# Shaping a helical minibinder against an MPN domain

The starting design is a three-helix minibinder of 69 residues that rests its first two helices on an MPN domain-containing protein from Sphingomonadaceae. All structures and binding effects described here are computed, and none has been measured.

Target: MIVAARDLAAVALRETLLGEPISLTGSAFRQYLASRLQGRREECVMVVFLTGEGLFIAEDIHVGTRQSTCELPLRRTVRRAFDLDARRLVLVHNHPSGDPTPSVEDVRSTRKFRQVMSALEFALDDHFIVARSGIFSMSDNGLI

Starting binder: QEERRRRRERFQELFNELFDYVQRRAGDEDLRDFGPARFYARQFRPALKSDSPNVEEVLEAAERRLRRQ

Structure prediction before any mutation:
């Protein structure tokens, strides 16, 4: 099954990330993000939860319902981070349009999210946007 | 078992109050220097993970500090 093969590929990529601090600039991590979100028809938001040292703890995926943007799930994410004893988070979402460039609202929402996380002593390490044409890192581009 | 359930419910209520407070203040320059939020995070995190007899004391202290703001 084509779906089963993609799931196995995603599991294999995740396995390469376990046990060592995740390199956010590394190709393995970015390939994993692409395997999870590239090609999805609706906007999805994924949250990756990390230890203070950068070790993978968990990920959650939230799927939008229509053309509306999938809003950052702030309350749920903060509660989840406490439950997991996470210290660092990474946000990831996709643009089905194929253009990974963030909107003004994407940046504004991310900065608000980062402020809330920082006030609670969590770190938001980056927000990636995945699209067919590539992956955009807000941190690499000085937006957060 | 029943005591554990009551603690979870109280924790959820305090979490909601903390989250609502921080969310209302998001965008506020003072939020980055807001010691009570930092105090909550430090006290809240251990209280969530602890079964110690101190958990209720920690939750009460966190609640008092939140309400003084």
């Amino acid at each position: 099954m084509i779906v089963a093969a993609r799931d196995l590929a995603a599991v294999a990529l995740r396995e390469t990330l376990l046990g060592e601090p995740i390199s956010l600039t590394g190709s393995a991590f970015r390939q994993y993000l692409a395997s999870r979100l590239q090609g999805r028809r609706e906007e999805c938001v994924m949250v990756v939860f990390l230890t203070g040292e950068g070790l993978f703890i968990a990920e959650d995926i939230h799927v939008g319902t229509r053309q509306s943007t999938c809003e950052l799930p702030l309350r749920r994410t903060v509660r989840r981070a406490f439950d997991l004893d996470a210290r660092r988070l990474v946000l990831v979402h996709n643009h089905p349009s194929g253009d990974p460039t963030p909107s003004v609202e994407d940046v504004r929402s991310t900065r608000k999210f980062r402020q809330v996380m920082s006030a609670l002593e969590f770190a938001l390490d980056d927000h990636f946007i995945v699209a067919r044409s590539g992956i955009f890192s807000m941190s690499d581009n000085g937006l957060i | 078992q029943e005591e554990r359930r009551r603690r979870r419910e109280r924790f959820q209520e305090l979490f909601n109050e903390l989250f609502d407070y921080v969310q209302r203040r998001a965008g506020d320059e003072d939020l980055r220097d807001f010691g009570p939020a930092r105090f909550y995070a430090r006290q809240f995190r251990p209280a969530l993970k602890s079964d110690s007899p101190n958990v209720e004391e920690v939750l009460e202290a966190a609640e008092r500090r939140l309400r003084r703001q």

Binder helix 1 lays F15 and F19 on the target helix bearing L74, R75, V78, R79 and F82, while L18 and V22 reach a second target helix around L120. Binder helix 2 covers target F82 and meets the loop residues D85 and E121. Each mutant is built on, and compared with, the best design so far, called the incumbent. Mutations are always in the binder, and residues numbered 74 or higher belong to the target.

## The rim of the interface

The first mutant is Q23E+R38G+E57R. Q23 grazes target L74, R75 and K112, R38 rests on E121, and E57 has no steady contact. Predicted binding is improved, and the mutant becomes the incumbent. E23 forms a salt bridge with K112, while G38 largely withdraws from E121. An acid beside a lysine is a plausible gain, though the mutations are not separated.

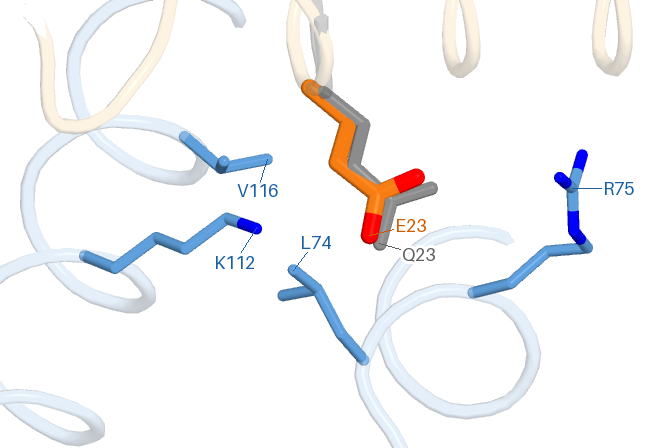
Q23E near target L74, R75 and K112, with the old side chain gray, the new one orange and target residues blue. Dashes in these pictures mark polar contacts in a single prediction; only those that persist from model to model count as bonds in the text.

D20A+D28E+F44I alters a salt bridge to target R75, a faint contact with Q115 and a ring lying on F82. It is far inferior by the score and is discarded. The model cannot place this binder confidently. Losing a charge pair and aromatic packing together may be too costly.

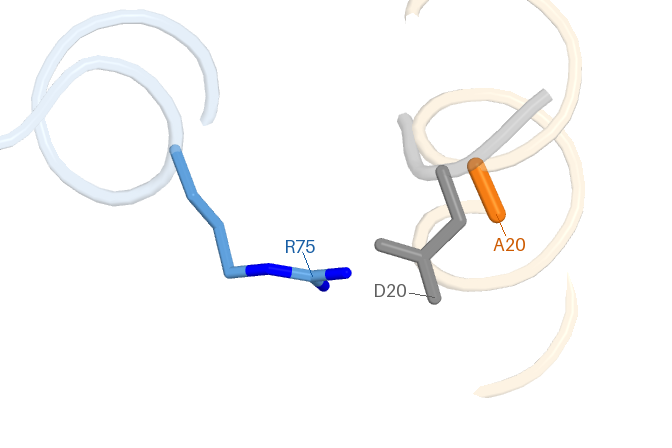
D20A beside target R75.

In E9A+G27A, E9 has no steady partner and G27 only brushes target Q115. Predicted binding is essentially unchanged, so the incumbent stays. Neither alanine makes a lasting contact, consistent with peripheral positions.

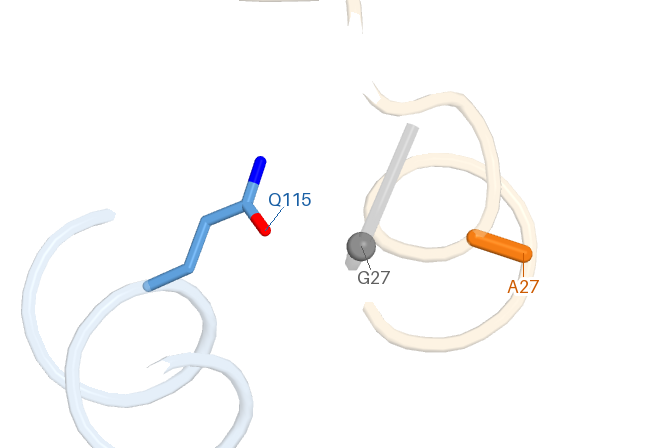
G27A beside target Q115.

## The far ends of the contact helices

R5E+K49R+A61Q changes two residues without steady contacts, along with K49, which pairs with target D85. The combination is predicted to be advantageous and is carried forward. R49 keeps the salt bridge and adds hydrogen bonds to the backbone of target F82 and D83. Arginine's broad guanidinium group can serve several acceptors at once, which may explain the gain. Elsewhere, binder D28 gains a backbone hydrogen bond to Q115, and the E23 bridge to K112 lapses.

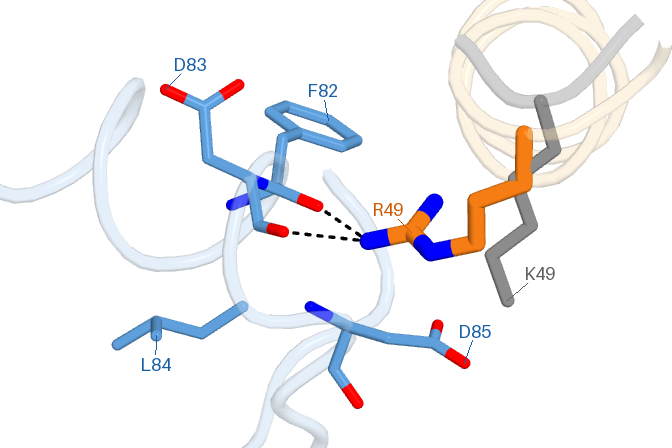
K49R among target F82, D83, L84 and D85.

Next comes A26V+P46A, where A26 lies against target K112 and P46 has no steady contact. The pair is predicted to strengthen binding and is kept. V26 reaches both K112 and Q115, although binder D28, L31 and F34 lose contacts with Q115. Valine may fill this edge better, and replacing proline may steady helix 2.

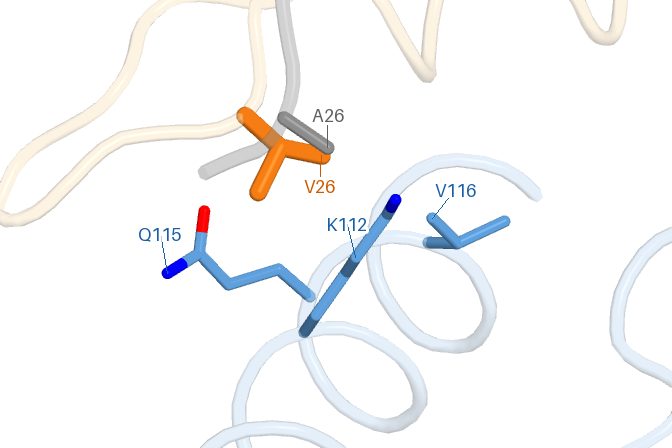
A26V near target K112, Q115 and V116.

## The center of the interface

F19D+G27N replaces a ring nestled among target L74, R75, V78 and V116, and a glycine with a backbone hydrogen bond to Q115. This mutant is much less likely to bind, by the model, and is dropped. No reliable pose emerges. Aspartate probably suits the site poorly, since it brings a charge to a largely nonpolar surface and covers little of it.

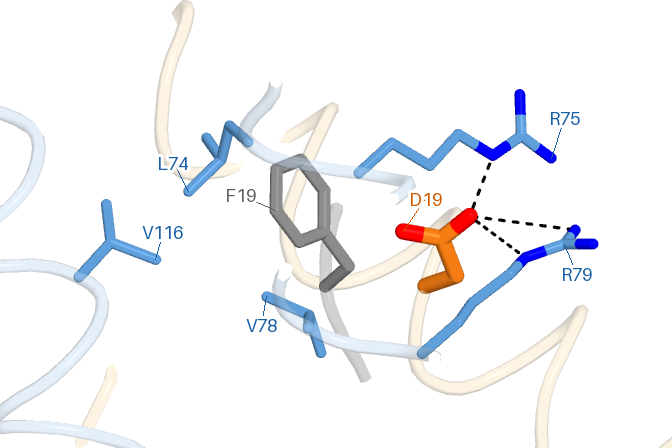
F19D among target L74, R75, V78 and V116.

E23Q+R45Q removes two charges. In the incumbent, E23 again pairs with target K112, while R45 lies along F82, R87 and F122, close to the like charge of R87. Predicted binding is reduced, and neither mutation is retained. Q45 keeps F82 and hydrogen-bonds to R87 but loses F122, and Q23 forms no salt bridge. Any relief from repulsion seems too small to repay these losses.

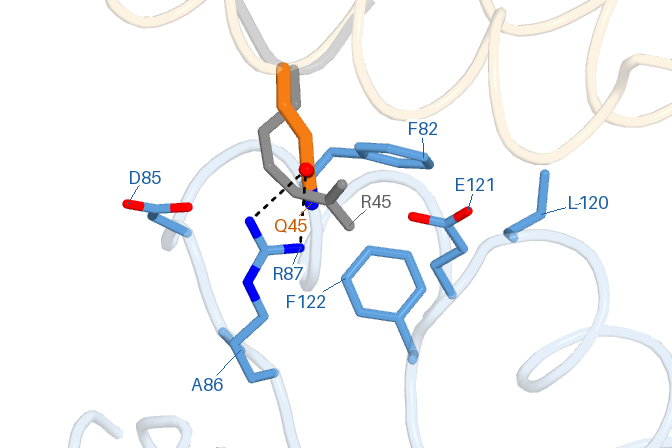
R45Q near target F82, R87 and F122.

F15L+F44Q+R45T changes three neighbors of target F82. F15 also covers R75, V78 and R79, F44 touches R79, and R45 reaches R87 and F122. The set is predicted to be severely damaging and is rejected. Its binding position is uncertain, probably because three smaller side chains leave too little to enclose F82.

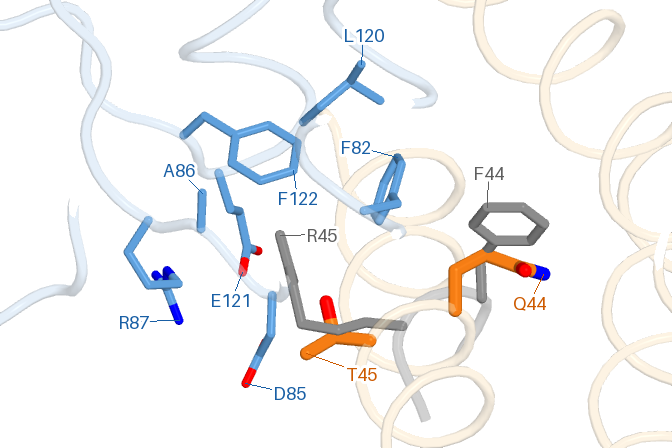
R45T and F44Q, with target F82, R87 and F122.

## Helix 1 and the target arginines

In N16D+G27A+E63K, N16 hydrogen-bonds to target R75, G27 bonds through the backbone to Q115, and E63 has no steady contact. The mutant is superior by the score and takes over as incumbent. D16 makes a salt bridge with R75, joining D20. A27 loses the Q115 bond, while V26 gains contact with V116. The added charge pair is the likeliest contributor, though it is not tested alone.

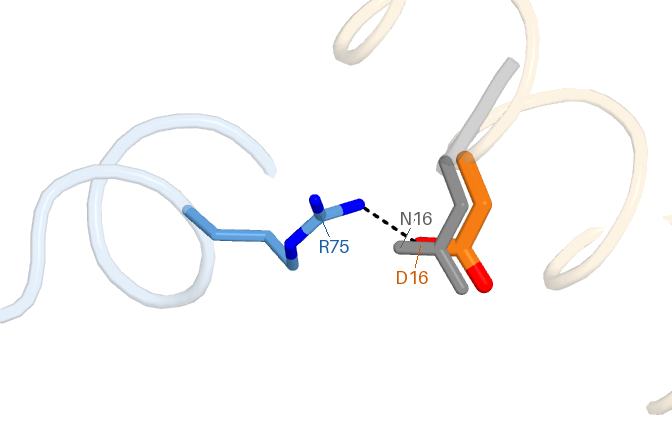
N16D beside target R75.

E9A+F11L changes a glutamate with no steady partner and a ring that now only skims target R79. The model predicts improved binding, and both mutations are adopted. Neither new residue holds a target contact, so the contacts do not explain the gain.

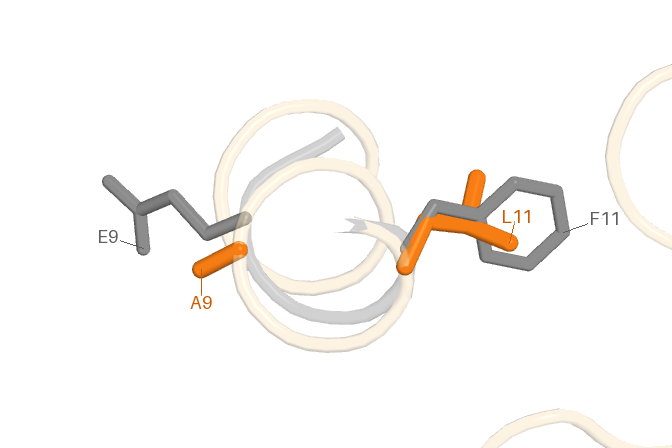
F11L and E9A, with no target residue close enough to be drawn.

## The nonpolar patch across both target helices

F19E+F34V+L48F alters the packing on target L74, R75 and V78 (from F19), A119 (from F34) and F82 (from L48). It is predicted to weaken binding greatly and is set aside. V34 and F48 keep their partners, and F48 adds D83. E19 pairs with R75 and touches V78 and L120, but leaves L74. Binder D16 switches from R75 to R79, and F15 loses R75. The new salt bridge appears to displace an existing one while sacrificing the ring's packing.

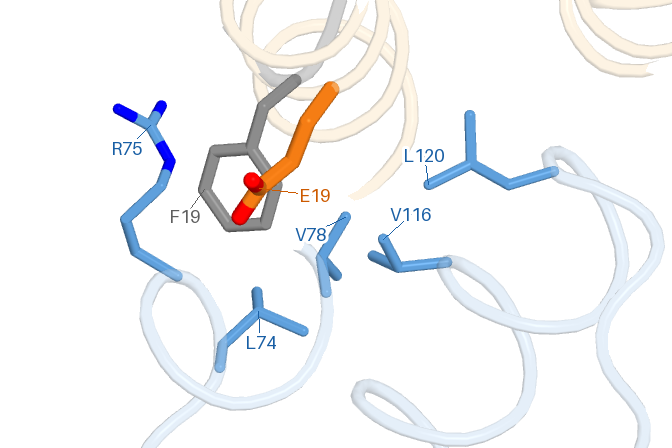
F19E among target L74, R75, V78 and L120.

F15Y+V26I+A37L enlarges three residues. F15 spans target R75, V78, R79 and F82, V26 meets K112, Q115 and V116, and A37 grazes A119. Predicted binding falls sharply, so the incumbent stands. Y15 hydrogen-bonds to the backbone of R75 and R79 but stops packing against R75. I26 retains only V116, L37 gains nothing, and binder V22 loses A119. The extra bulk may disturb a close fit.

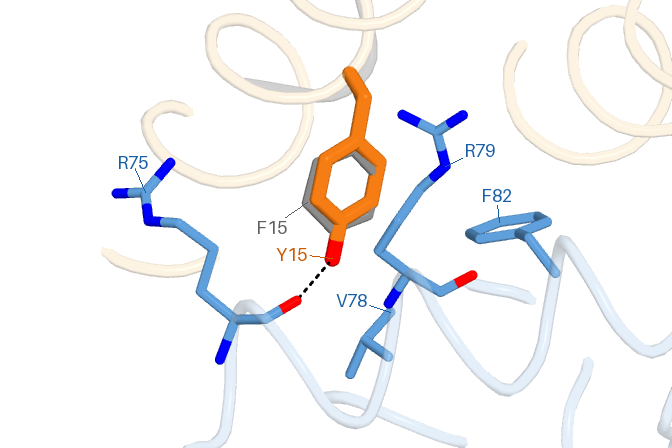
F15Y among target R75, V78, R79 and F82.

With E23R+V26L, E23 by now only brushes target L74 and R75, and V26 touches K112, Q115 and V116. The pair is predicted to be tolerated, with no clear gain, and is not adopted. R23 leans on L74, and L26 keeps only Q115. Either this edge is forgiving or the two changes offset each other.

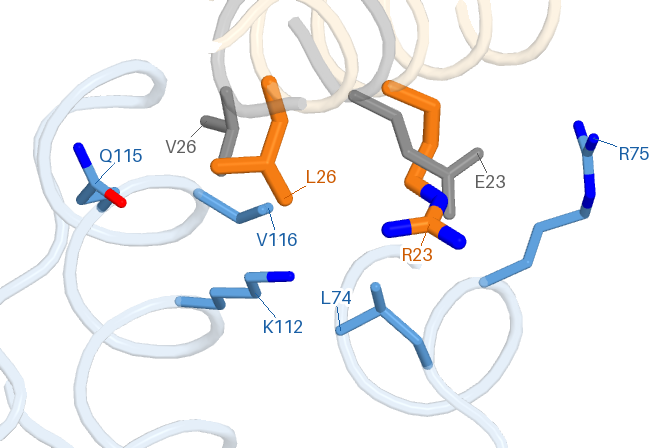
V26L and E23R near target L74, R75, K112, Q115 and V116.

D16L+F19L+D20N replaces both acids paired with target R75 and the ring on L74, R75 and V78. The mutant is inferior by the score and goes no further. L16 scarcely reaches R75, N20 offers it a neutral hydrogen bond, and L19 loses L74 and V78. Binder E23 moves in to touch L74 and pair with R75, but apparently cannot compensate.

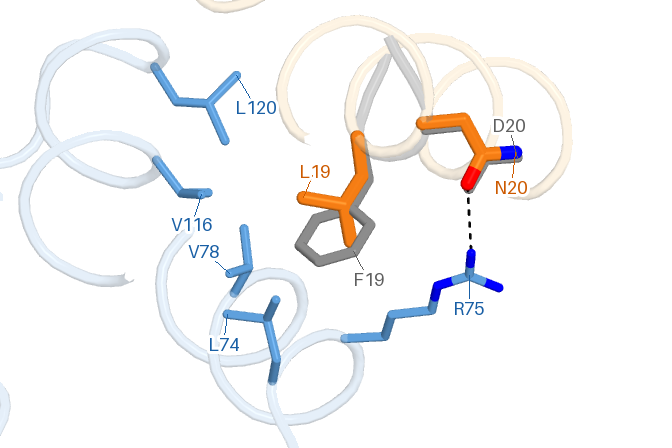
F19L and D20N near target L74, R75 and V78.

## Around target L120 and the adjoining loop

In V22I+V26P+R45K, V22 sits on target V116, A119 and L120, V26 on K112, Q115 and V116, and R45 on F82 and R87. The model rates it far less likely to bind, and it is not kept. I22 loses L120, and P26 trades its packing for a backbone hydrogen bond to Q115. K45 touches F82 and F122 but still faces the charge of R87, and binder R49 loses its bridge to D85. New backbone bonds from binder E23, R25 and A27 suggest that proline reshapes the end of helix 1.

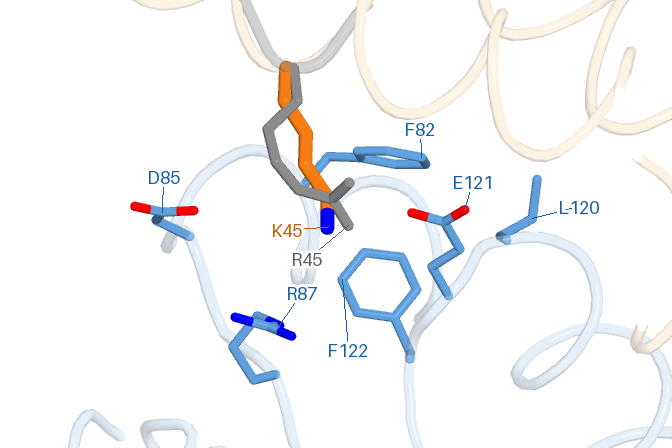
R45K near target F82, R87 and F122.

F19L+R42A shortens the residue on target L74, R75 and V78 and the arginine paired with E121. Predicted binding is reduced, leaving the incumbent in place. L19 again packs only against R75, with E23 moving in as before, and A42 hardly reaches E121. Both the thinner packing and the missing salt bridge could contribute.

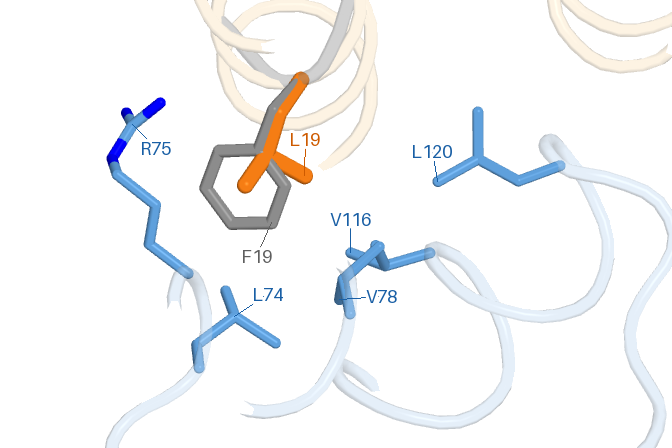
F19L among target L74, R75 and V78.

F15M+V26T+R45A changes the ring spanning target R75, V78, R79 and F82, the valine near K112, Q115 and V116, and the arginine on F82 and R87. It is predicted to be highly damaging and is discarded. The model finds no dependable placement. As in the earlier mutant that changed both F15 and R45, poor coverage of F82 is a likely cause.

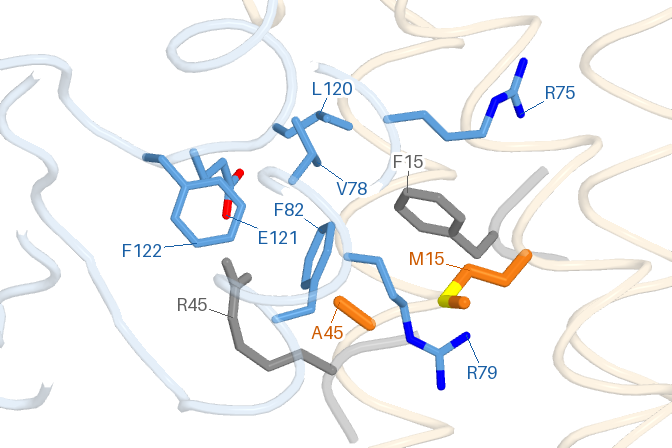
R45A and F15M laid onto the earlier design's pose, with target R75, V78, R79, F82 and F122.

A37M+R42K alters the light touch of A37 on target A119 and the salt bridge from R42 to E121. The pair is predicted to weaken binding and is rejected. M37 settles on A119, but K42 makes no salt bridge. Keeping the positive charge seems insufficient, perhaps because lysine lacks arginine's reach and geometry.

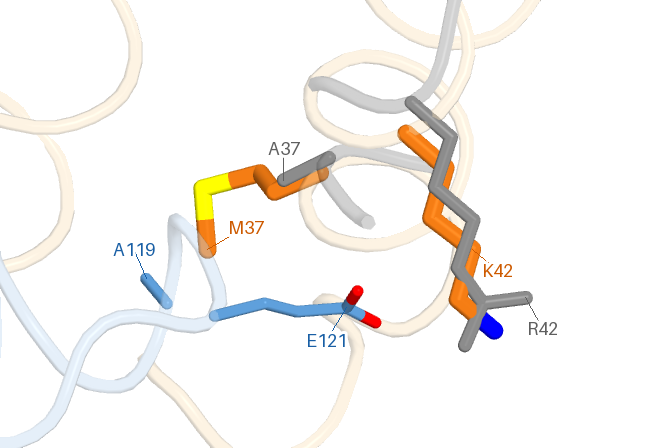
R42K and A37M near target A119 and E121.

## What the target wants

The best design is the incumbent established by E9A+F11L. Far superior to the start by the score, and with a confidently predicted interface, it carries R5E+E9A+F11L+N16D+Q23E+A26V+G27A+R38G+P46A+K49R+E57R+A61Q+E63K.

Final binder: QEERERRRARLQELFDELFDYVERRVADEDLRDFGPAGFYARQFRAALRSDSPNVERVLEQAKRRLRRQ

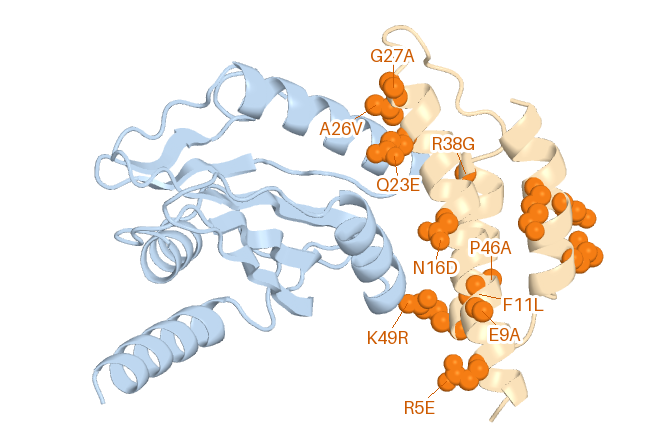
The final complex, with the target pale blue, the binder pale orange and side chains that differ from the start as orange spheres.

The predictions favor a nonpolar center bordered by matched charges, although every mutant combines changes, so individual preferences remain inferences. Phenylalanines at binder positions 15, 19 and 44 cover the target helix from L74 to F82, helped by L48 and the long side chain of R45. Binder L18, V22 and V26 supply aliphatic packing along the target helix from K112 to L120.

At the border, the model favors aspartates at binder positions 16 and 20 for target R75, arginine at 42 for E121, and arginine at 49 for D85 and the nearby backbone. Position 23 appears more flexible.

The predictions argue against an acid or leucine at binder position 19, replacing F15 or F44, proline at 26, and shortening R42 or R45. A new hydrogen bond or salt bridge does not appear to repay the loss of central packing.